The target is a cysteine methyltransferase from Actinomycetota, possibly a single domain of the protein.

Target sequence: MADDARARRILDGVRAIPEGFVRTYGDLDPAAPRLVGRVLAGCPADVPWHRVVRADGALTQADRQAALLRADGVPLTAVGRVDLAAARLPLPPGEHLG

Starting minibinder sequence: QDSDSPIIYYDEDSGQLVVKGIDPDDDYAGVIKYDPSTNTVTYYDDASKKIITQTATKDGDIYYFTSTEHDTGKVREAAQDKNGKVLSAKIYKN

A model of the two together, with the target as the first chain:
């Protein structure tokens, strides 16, 4: 019950990431970023999983994810990480990692 | 040695733009300018070699965010409600 609702919240959060922006795994669920990874591994095809990146901007799906992000207009560094300074969607008030 | 980009959010109590890990009275690596009257930070991101200006403002329950890359003029805008739901977003170049 709670895990199903939590998975739905994670997917809804990912669907809400607009083109040209990213969030990190911790942005989507600060208490359980590994759960975010598991949820995205099995996610429906319409979920823009490519807009979720590691806290240092690294990509889990390398070339495929980079191509999708570039098509979105997301800048990547020379080493293939997302430029989080430019593209990370802000957290809402009171929702930040401790 | 991992580098993190700033996490930008509005502090609910002060209504101010807050960048995680920055004390406004301390040197933060890469911060060039912080203007609290407009809630605007300009900083140099050493990893990307870009100068970035970011502004966050609040109008009622709507939170507006802008991020501008100085070298390209590319602007990212988002409007979000108090829960972080995106109400609008766009990318454009000045």
């Amino acid at each position: 019950m709670a895990d199903d609702a939590r998975a739905r919240r994670i997917l809804d959060g990912v669907r809400a990431i607009p083109e040209g922006f990213v969030r990190t795994y911790g942005d989507l669920d600060p208490a359980a970023p590994r759960l975010v990874g598991r949820v995205l591994a099995g996610c429906p095809a319409d979920v823009p999983w490519h807009r979720v990146v590691r806290a240092d901007g690294a990509l889990t799906q390398a070339d495929r994810q980079a191509a999708l992000l570039r098509a979105d207009g997301v800048p990547l560094t020379a080493v293939g990480r997302v430029d989080l300074a430019a593209a990370r969607l802000p957290l809402p008030p009171g929702e930040h990692l401790g | 040695q991992d580098s993190d980009s700033p996490i930008i959010y509005y502090d609910e109590d002060s209504g101010q733009l807050v960048v995680k890990g920055i004390d406004p009275d301390d040197d933060y690596a890469g911060v060039i300018k912080y203007d609290p009257s407009t809630n605007t930070v300009t900083y140099y991101d050493d990893a990307s070699k870009k100068i970035i200006t970011q502004t966050a403002t609040k109008d009622g329950d709507i939170y507006y965010f802008t991020s501008t890359e100085h070298d390209t003029g590319k602007v990212r805008e988002a409007a979000q409600d108090k829960n972080g739901k995106v109400l609008s977003a766009k990318i454009y170049k000045n």

All structures and outcomes here are computed rather than measured, and real binding may differ.

## Trial 1: I52F

Where I52F is made, the binder's predicted affinity climbs over that of the starting design. Ile52, on the binder's fifth strand, only grazes the target's Ala86. Phenylalanine rests against the target's Pro75, Asp83 and Ala86, so the larger ring probably covers surface that isoleucine cannot reach.

The binder's Asp45 also stops sitting close to the like-charged target Asp83, which may help, and binder Ile91 shifts from the target's Gly20 to Gly73. This variant becomes the reference, the best design so far, on which further swaps are made.

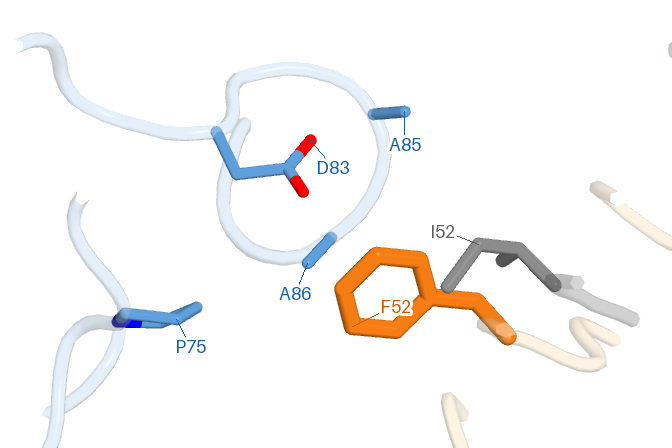
I52F with target Pro75, Asp83, Ala85 and Ala86, showing the old side chain in gray, the new one in orange and the target's residues in blue. The close-ups each come from a single predicted structure, whose polar contacts are dashed; the text counts only contacts that most of the models share.

## Trial 2: F65V

In silico, F65V should sharply lower affinity for the target. In the reference, Phe65 on the binder's sixth strand lies against the target's Phe21 and Pro90, both good partners for an aromatic ring. With valine, the binder can no longer be placed reliably on the target. Valine is hydrophobic and suits a strand, so the likely problem is its lack of reach and flat surface. Phe65 stays.

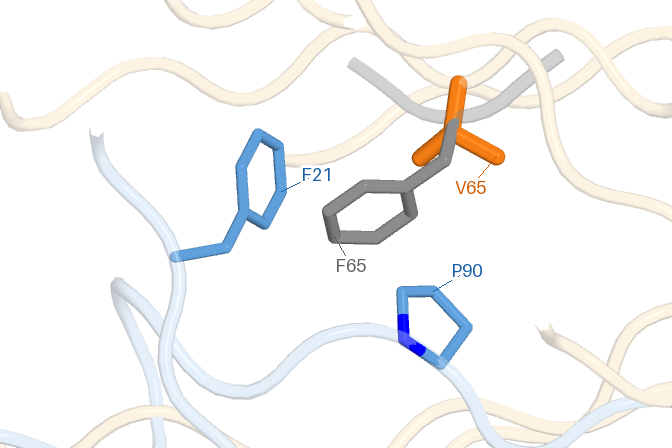
F65V laid onto the reference pose, with target Phe21 and Pro90.

## Trial 3: E69D

The E69D variant loses affinity in the model. Glu69, also on the binder's sixth strand, makes only marginal contact with the target's Pro75, and the shorter aspartate does the same. Binder Ile91 moves from the target's Gly73 back to Gly20. These small changes do not explain the loss, though aspartate is generally less suited to strands than glutamate. The swap is dropped.

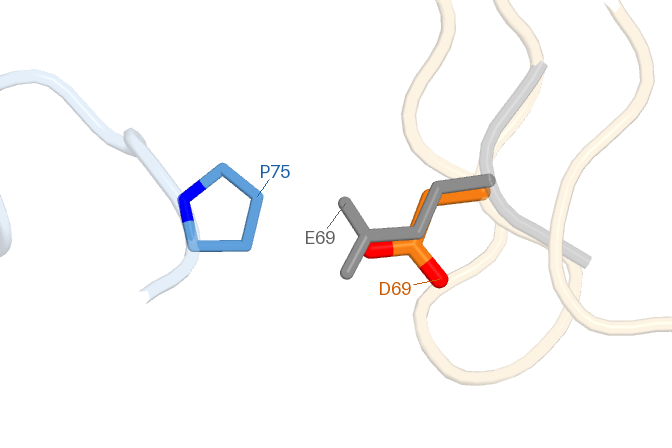
E69D beside target Pro75.

## Trial 4: Y63H

If Y63H is made, the binder is expected to bind the target less well. Tyr63, on the binder's sixth strand, leans on the target's Pro93, a common pairing of an aromatic face with a proline ring. The histidine variant has no dependable binding pose, so its contacts cannot be read. The smaller, more polar ring is probably a poorer cover for the proline. The reference keeps Tyr63.

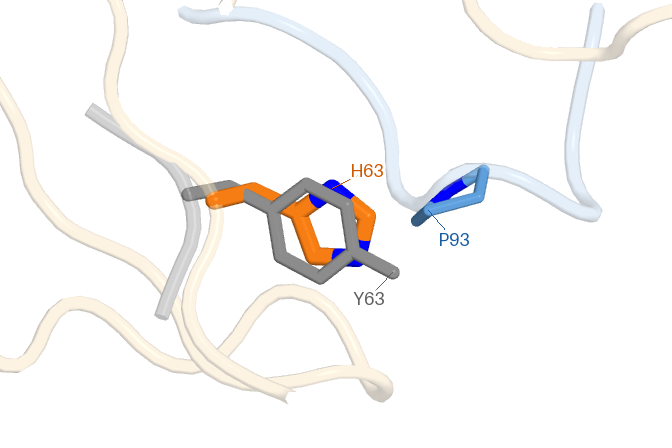
Y63H beside target Pro93.

## Trial 5: E12P

Where E12P is made, computed affinity is roughly preserved. Glu12 sits in a binder loop and just brushes the target's Pro93. Proline makes fuller contact with target Pro93 and Gly94, but the backbone hydrogen bond between binder Ile8 and target Leu91 disappears. The gain and the loss may cancel. The swap is not kept.

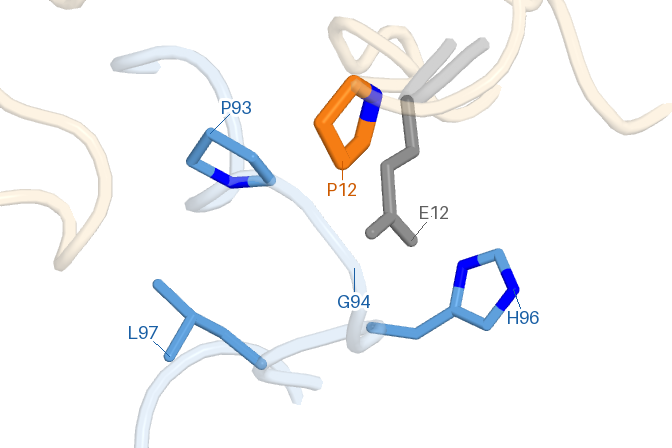
E12P with target Pro93, Gly94, His96 and Leu97.

## Trial 6: R76N

In silico, R76N should greatly lower affinity for the target. Arg76, on the binder's seventh strand, hydrogen-bonds to the backbone of target Gly20 and Gly73 while lying against target Phe21 and Pro75. Arginine suits such a site because its long stem can rest on nonpolar rings as its tip donates hydrogen bonds to backbone carbonyls.

With asparagine, the model finds no convincing way to dock the binder. A short, neutral side chain presumably cannot do both jobs. Arg76 stays.

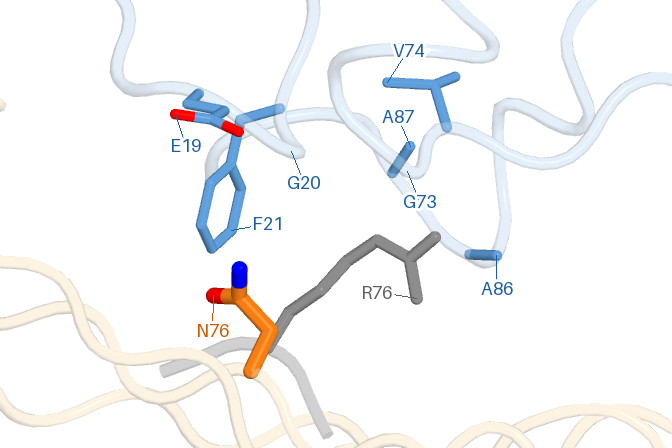
R76N laid onto the reference pose, with target residues including Gly20, Phe21 and Gly73.

## Trial 7: S3N

The S3N variant is predicted to keep about the same affinity. Position 3 lies in the loop at the binder's N-terminus, and neither serine nor asparagine holds a lasting contact with the target. Binder Phe52 picks up a contact with target Ala85, without evident benefit. The reference is unchanged.

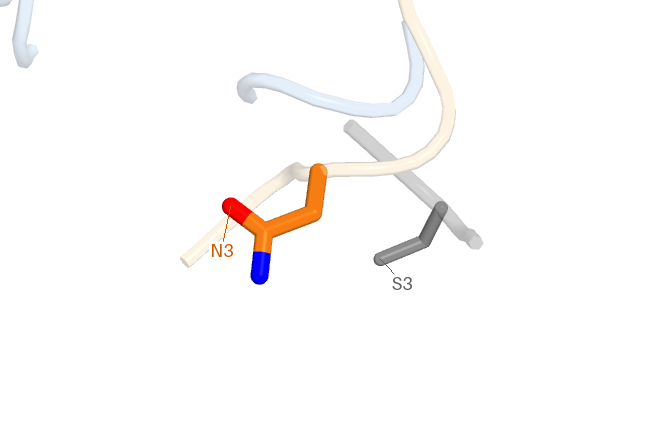
S3N with the old binder laid onto the new pose and no target residue near enough to draw.

## Trial 8: V86I

If V86I is made, the model expects the binder to bind the target more weakly. Val86, in a binder loop, nestles against the target's Pro18 and Leu89. Isoleucine keeps only the Leu89 contact. Binder Gln80 also loses touch with target Leu89, and binder Ile91 with target Gly73.

One extra carbon thus leaves the interface sparser, which suggests that valine already fits and the larger side chain nudges its neighbours away. Val86 is retained.

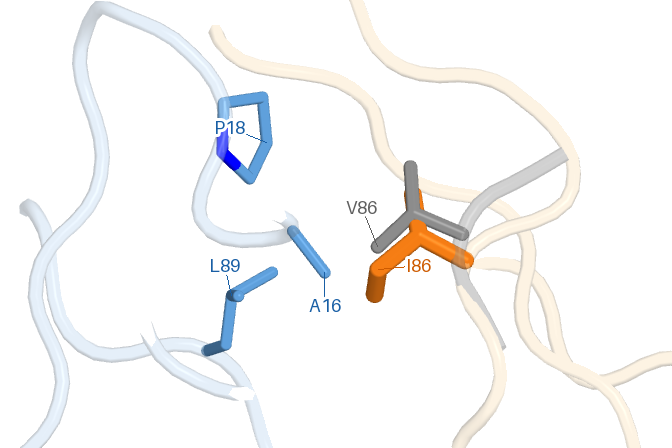
V86I with target Ala16, Pro18 and Leu89.

## Trial 9: E12A

Where E12A is made, modelled affinity holds about steady. Like glutamate, alanine at this binder loop position only skims the target's Pro93. Binder Tyr9 loses its contact with target Leu91, and binder Tyr10 its contact with target Pro93, at no clear cost. Together with E12P, this suggests that the glutamate side chain contributes little. The swap is not carried forward.

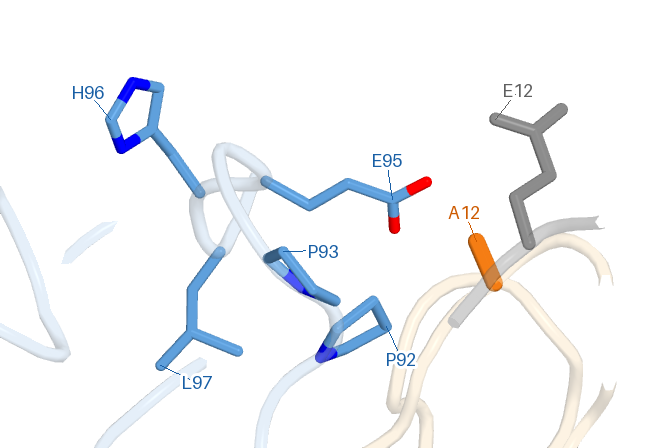
E12A with target Pro92, Pro93, Glu95, His96 and Leu97.

## Trial 10: S3D

In silico, S3D should not appreciably alter affinity for the target. Binder Ser3 has no stable partner, whereas aspartate forms a salt bridge with the target's Arg88. A charge pair on an exposed, probably mobile terminus competes with water, which may be why it brings no clear gain. Ser3 stays.

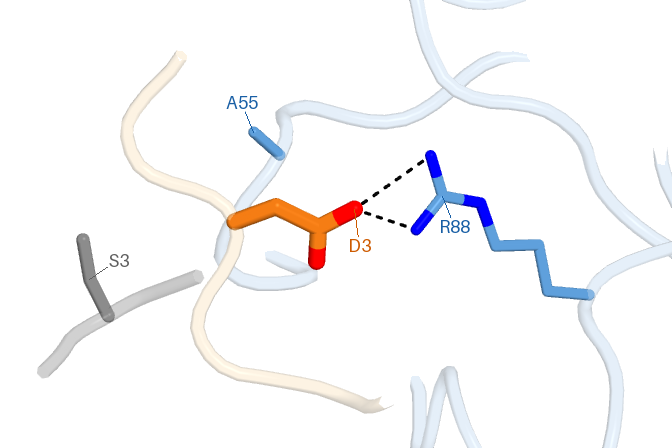
S3D with the old binder laid onto the new pose, beside target Ala55 and Arg88.

## Trial 11: E12D + S67N

The E12D + S67N variant gains predicted affinity. In the binder's loop, Asp12 gives up the faint contact that Glu12 has with target Pro93. On the sixth strand, Ser67 hydrogen-bonds to the backbone of target Ala86, and Asn67 rests against that residue instead. Binder Lys74 also gains a hydrogen bond to the backbone of target Gly73.

The earlier swaps at position 12 change little, which hints at S67N as the source of the gain, but neither swap is tested alone and the credit cannot be assigned. Both enter the reference.

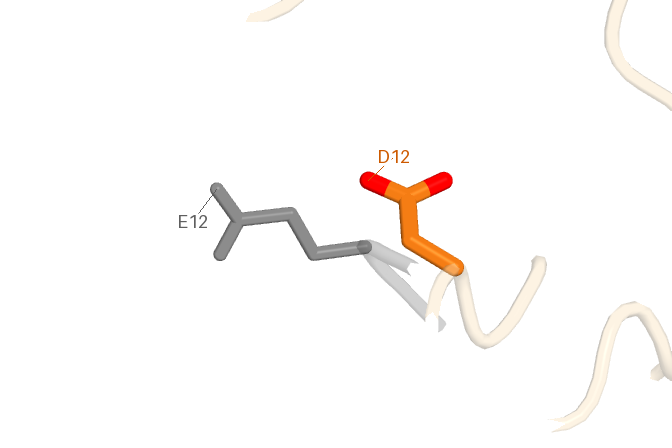
E12D with the old binder laid onto the new pose and no target residue near enough to draw.

## Trial 12: Q80I + A89S

If Q80I + A89S is made, the binder is predicted to bind the target far worse. Gln80, on the binder's seventh strand, touches target Leu89 and hydrogen-bonds to the backbone of target Pro90. Ala89, on the binder's eighth strand, sits against target Pro18.

The variant has no trustworthy pose. Isoleucine cannot make glutamine's side-chain hydrogen bond, and serine brings a hydroxyl to a nonpolar contact. Either or both could be responsible, and neither is kept.

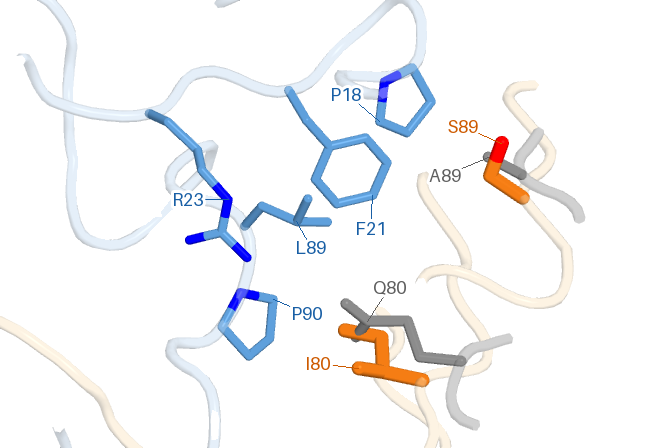
Q80I + A89S with target Pro18, Phe21, Arg23, Leu89 and Pro90.

## Trial 13: A78V

Where A78V is made, computed affinity climbs. Ala78, on the binder's seventh strand, contacts target Phe21, and valine reaches both Phe21 and Pro90. Its branched side chain favors strands and probably fills spare room on the same nonpolar patch that binder Phe65 uses.

Contacts shift elsewhere too. Binder Ser5 gains a hydrogen bond to the backbone of target Ala55, and binder Pro6 gains a contact with target Leu84 and a backbone hydrogen bond to target Arg88. Binder Ile7 and Phe52 part from target Arg88 and Asp83, respectively, and binder Gln54 loses its hydrogen bond to the backbone of target Ala85. The gain may therefore be more than local. A78V joins the reference.

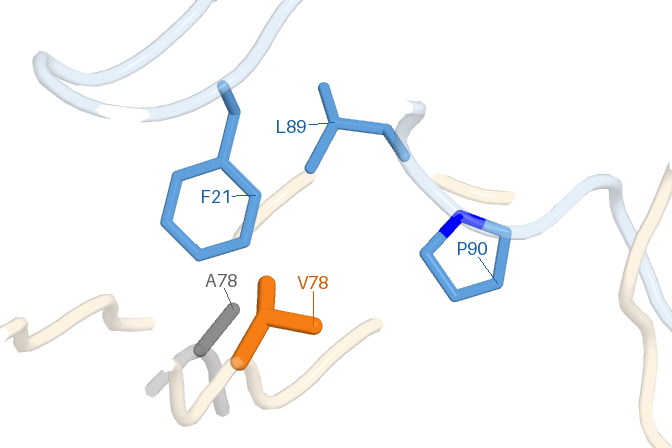
A78V with target Phe21, Leu89 and Pro90.

## Trial 14: R76Q

In silico, R76Q should lower affinity for the target by a wide margin. Binder Arg76 still links the backbone of target Gly20 and Gly73 and lies along target Phe21 and Pro75. Glutamine is longer than asparagine, yet it too leaves the binder's placement uncertain. A neutral amide is apparently not enough, and the site probably needs arginine's reach, its charged hydrogen-bonding tip, or both. Arg76 stays.

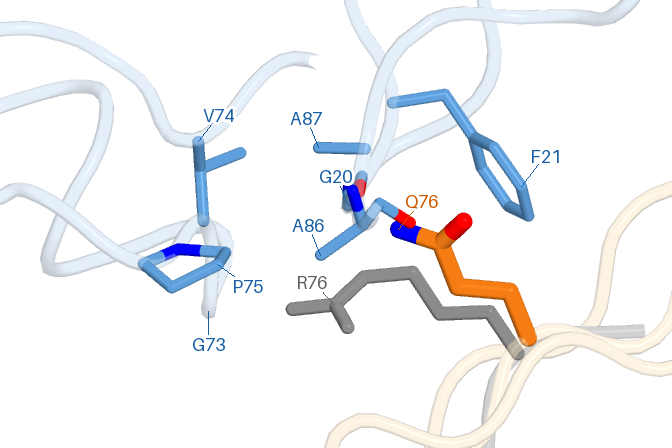
R76Q laid onto the reference pose, with target residues including Gly20, Phe21, Gly73 and Pro75.

## Trial 15: P6I

The P6I variant gains affinity in the prediction. Pro6, in the loop just before the binder's first strand, touches target Leu84 and Ala85 and makes a backbone hydrogen bond to target Arg88. Isoleucine keeps all of these. Further off, binder Tyr9 gains a hydrogen bond to the backbone of target His96, and binder Ile91 meets target Phe21.

The unchanged local contacts do not account for the gain. Isoleucine may cover the nonpolar helix residues better, or removing proline's constraint may let the strand settle. P6I is carried forward.

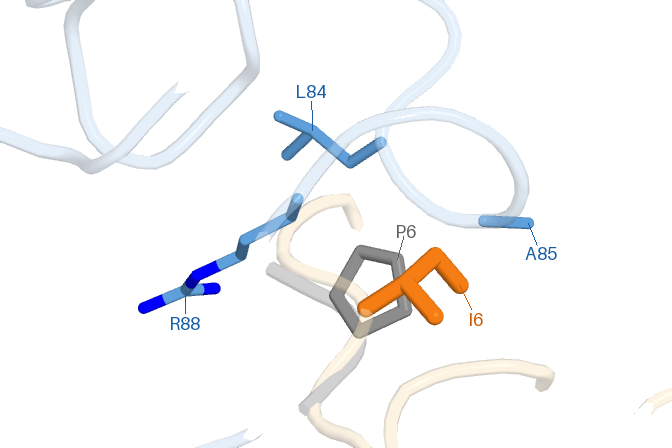
P6I with target Leu84, Ala85 and Arg88.

## Trial 16: N83Q

If N83Q is made, the binder is expected to bind the target about equally well. Asn83, in a binder loop, is only in glancing contact with target Pro92, and so is glutamine. Lengthening the amide side chain finds no new partner, and the swap is not kept.

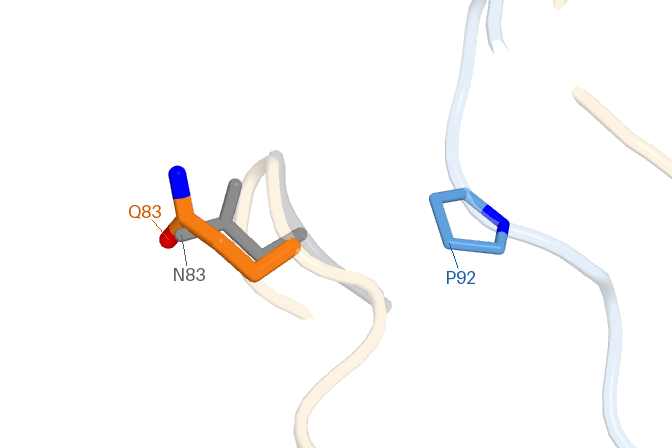
N83Q beside target Pro92.

## What the target wants from a binder

The best design carries P6I + E12D + I52F + S67N + A78V. Its interface is modelled with confidence, and its predicted binding is far better than that of the starting design.

Final sequence: QDSDSIIIYYDDDSGQLVVKGIDPDDDYAGVIKYDPSTNTVTYYDDASKKIFTQTATKDGDIYYFTNTEHDTGKVREVAQDKNGKVLSAKIYKN

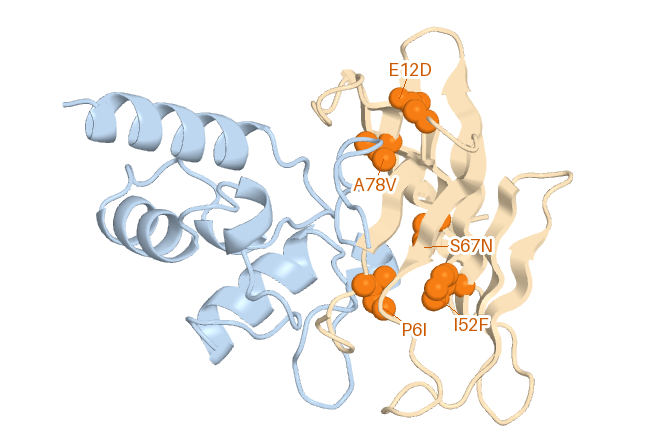
The final complex, with the target in pale blue, the binder in pale orange and the side chains that differ from the start as orange spheres.

The predictions favor a binder that covers the target's proline-rich loops with well-fitted nonpolar side chains. Target Phe21 and Pro90 suit phenylalanine at binder position 65 and valine at 78. Target Pro93 suits tyrosine at 63, and target Pro18 and Leu89 suit valine at 86. Against the target's short helix from Leu84 to Ala87, isoleucine at 6 and phenylalanine at 52 are preferred.

The polar contacts go largely to the target's backbone. The best supported is binder Arg76, which bonds to target Gly20 and Gly73. Binder Gln80, bonded to target Pro90, and binder Ala89, against target Pro18, are best left in place, though they are tested only together. The same caveat applies to the favored pair of Asp12 and Asn67 in the binder.

On the binder, the predictions argue against amides at 76, valine at 65, histidine at 63, aspartate at 69 and extra bulk at 86. Single swaps at the peripheral positions 3, 12 and 83 make little predicted difference, even when they add a salt bridge.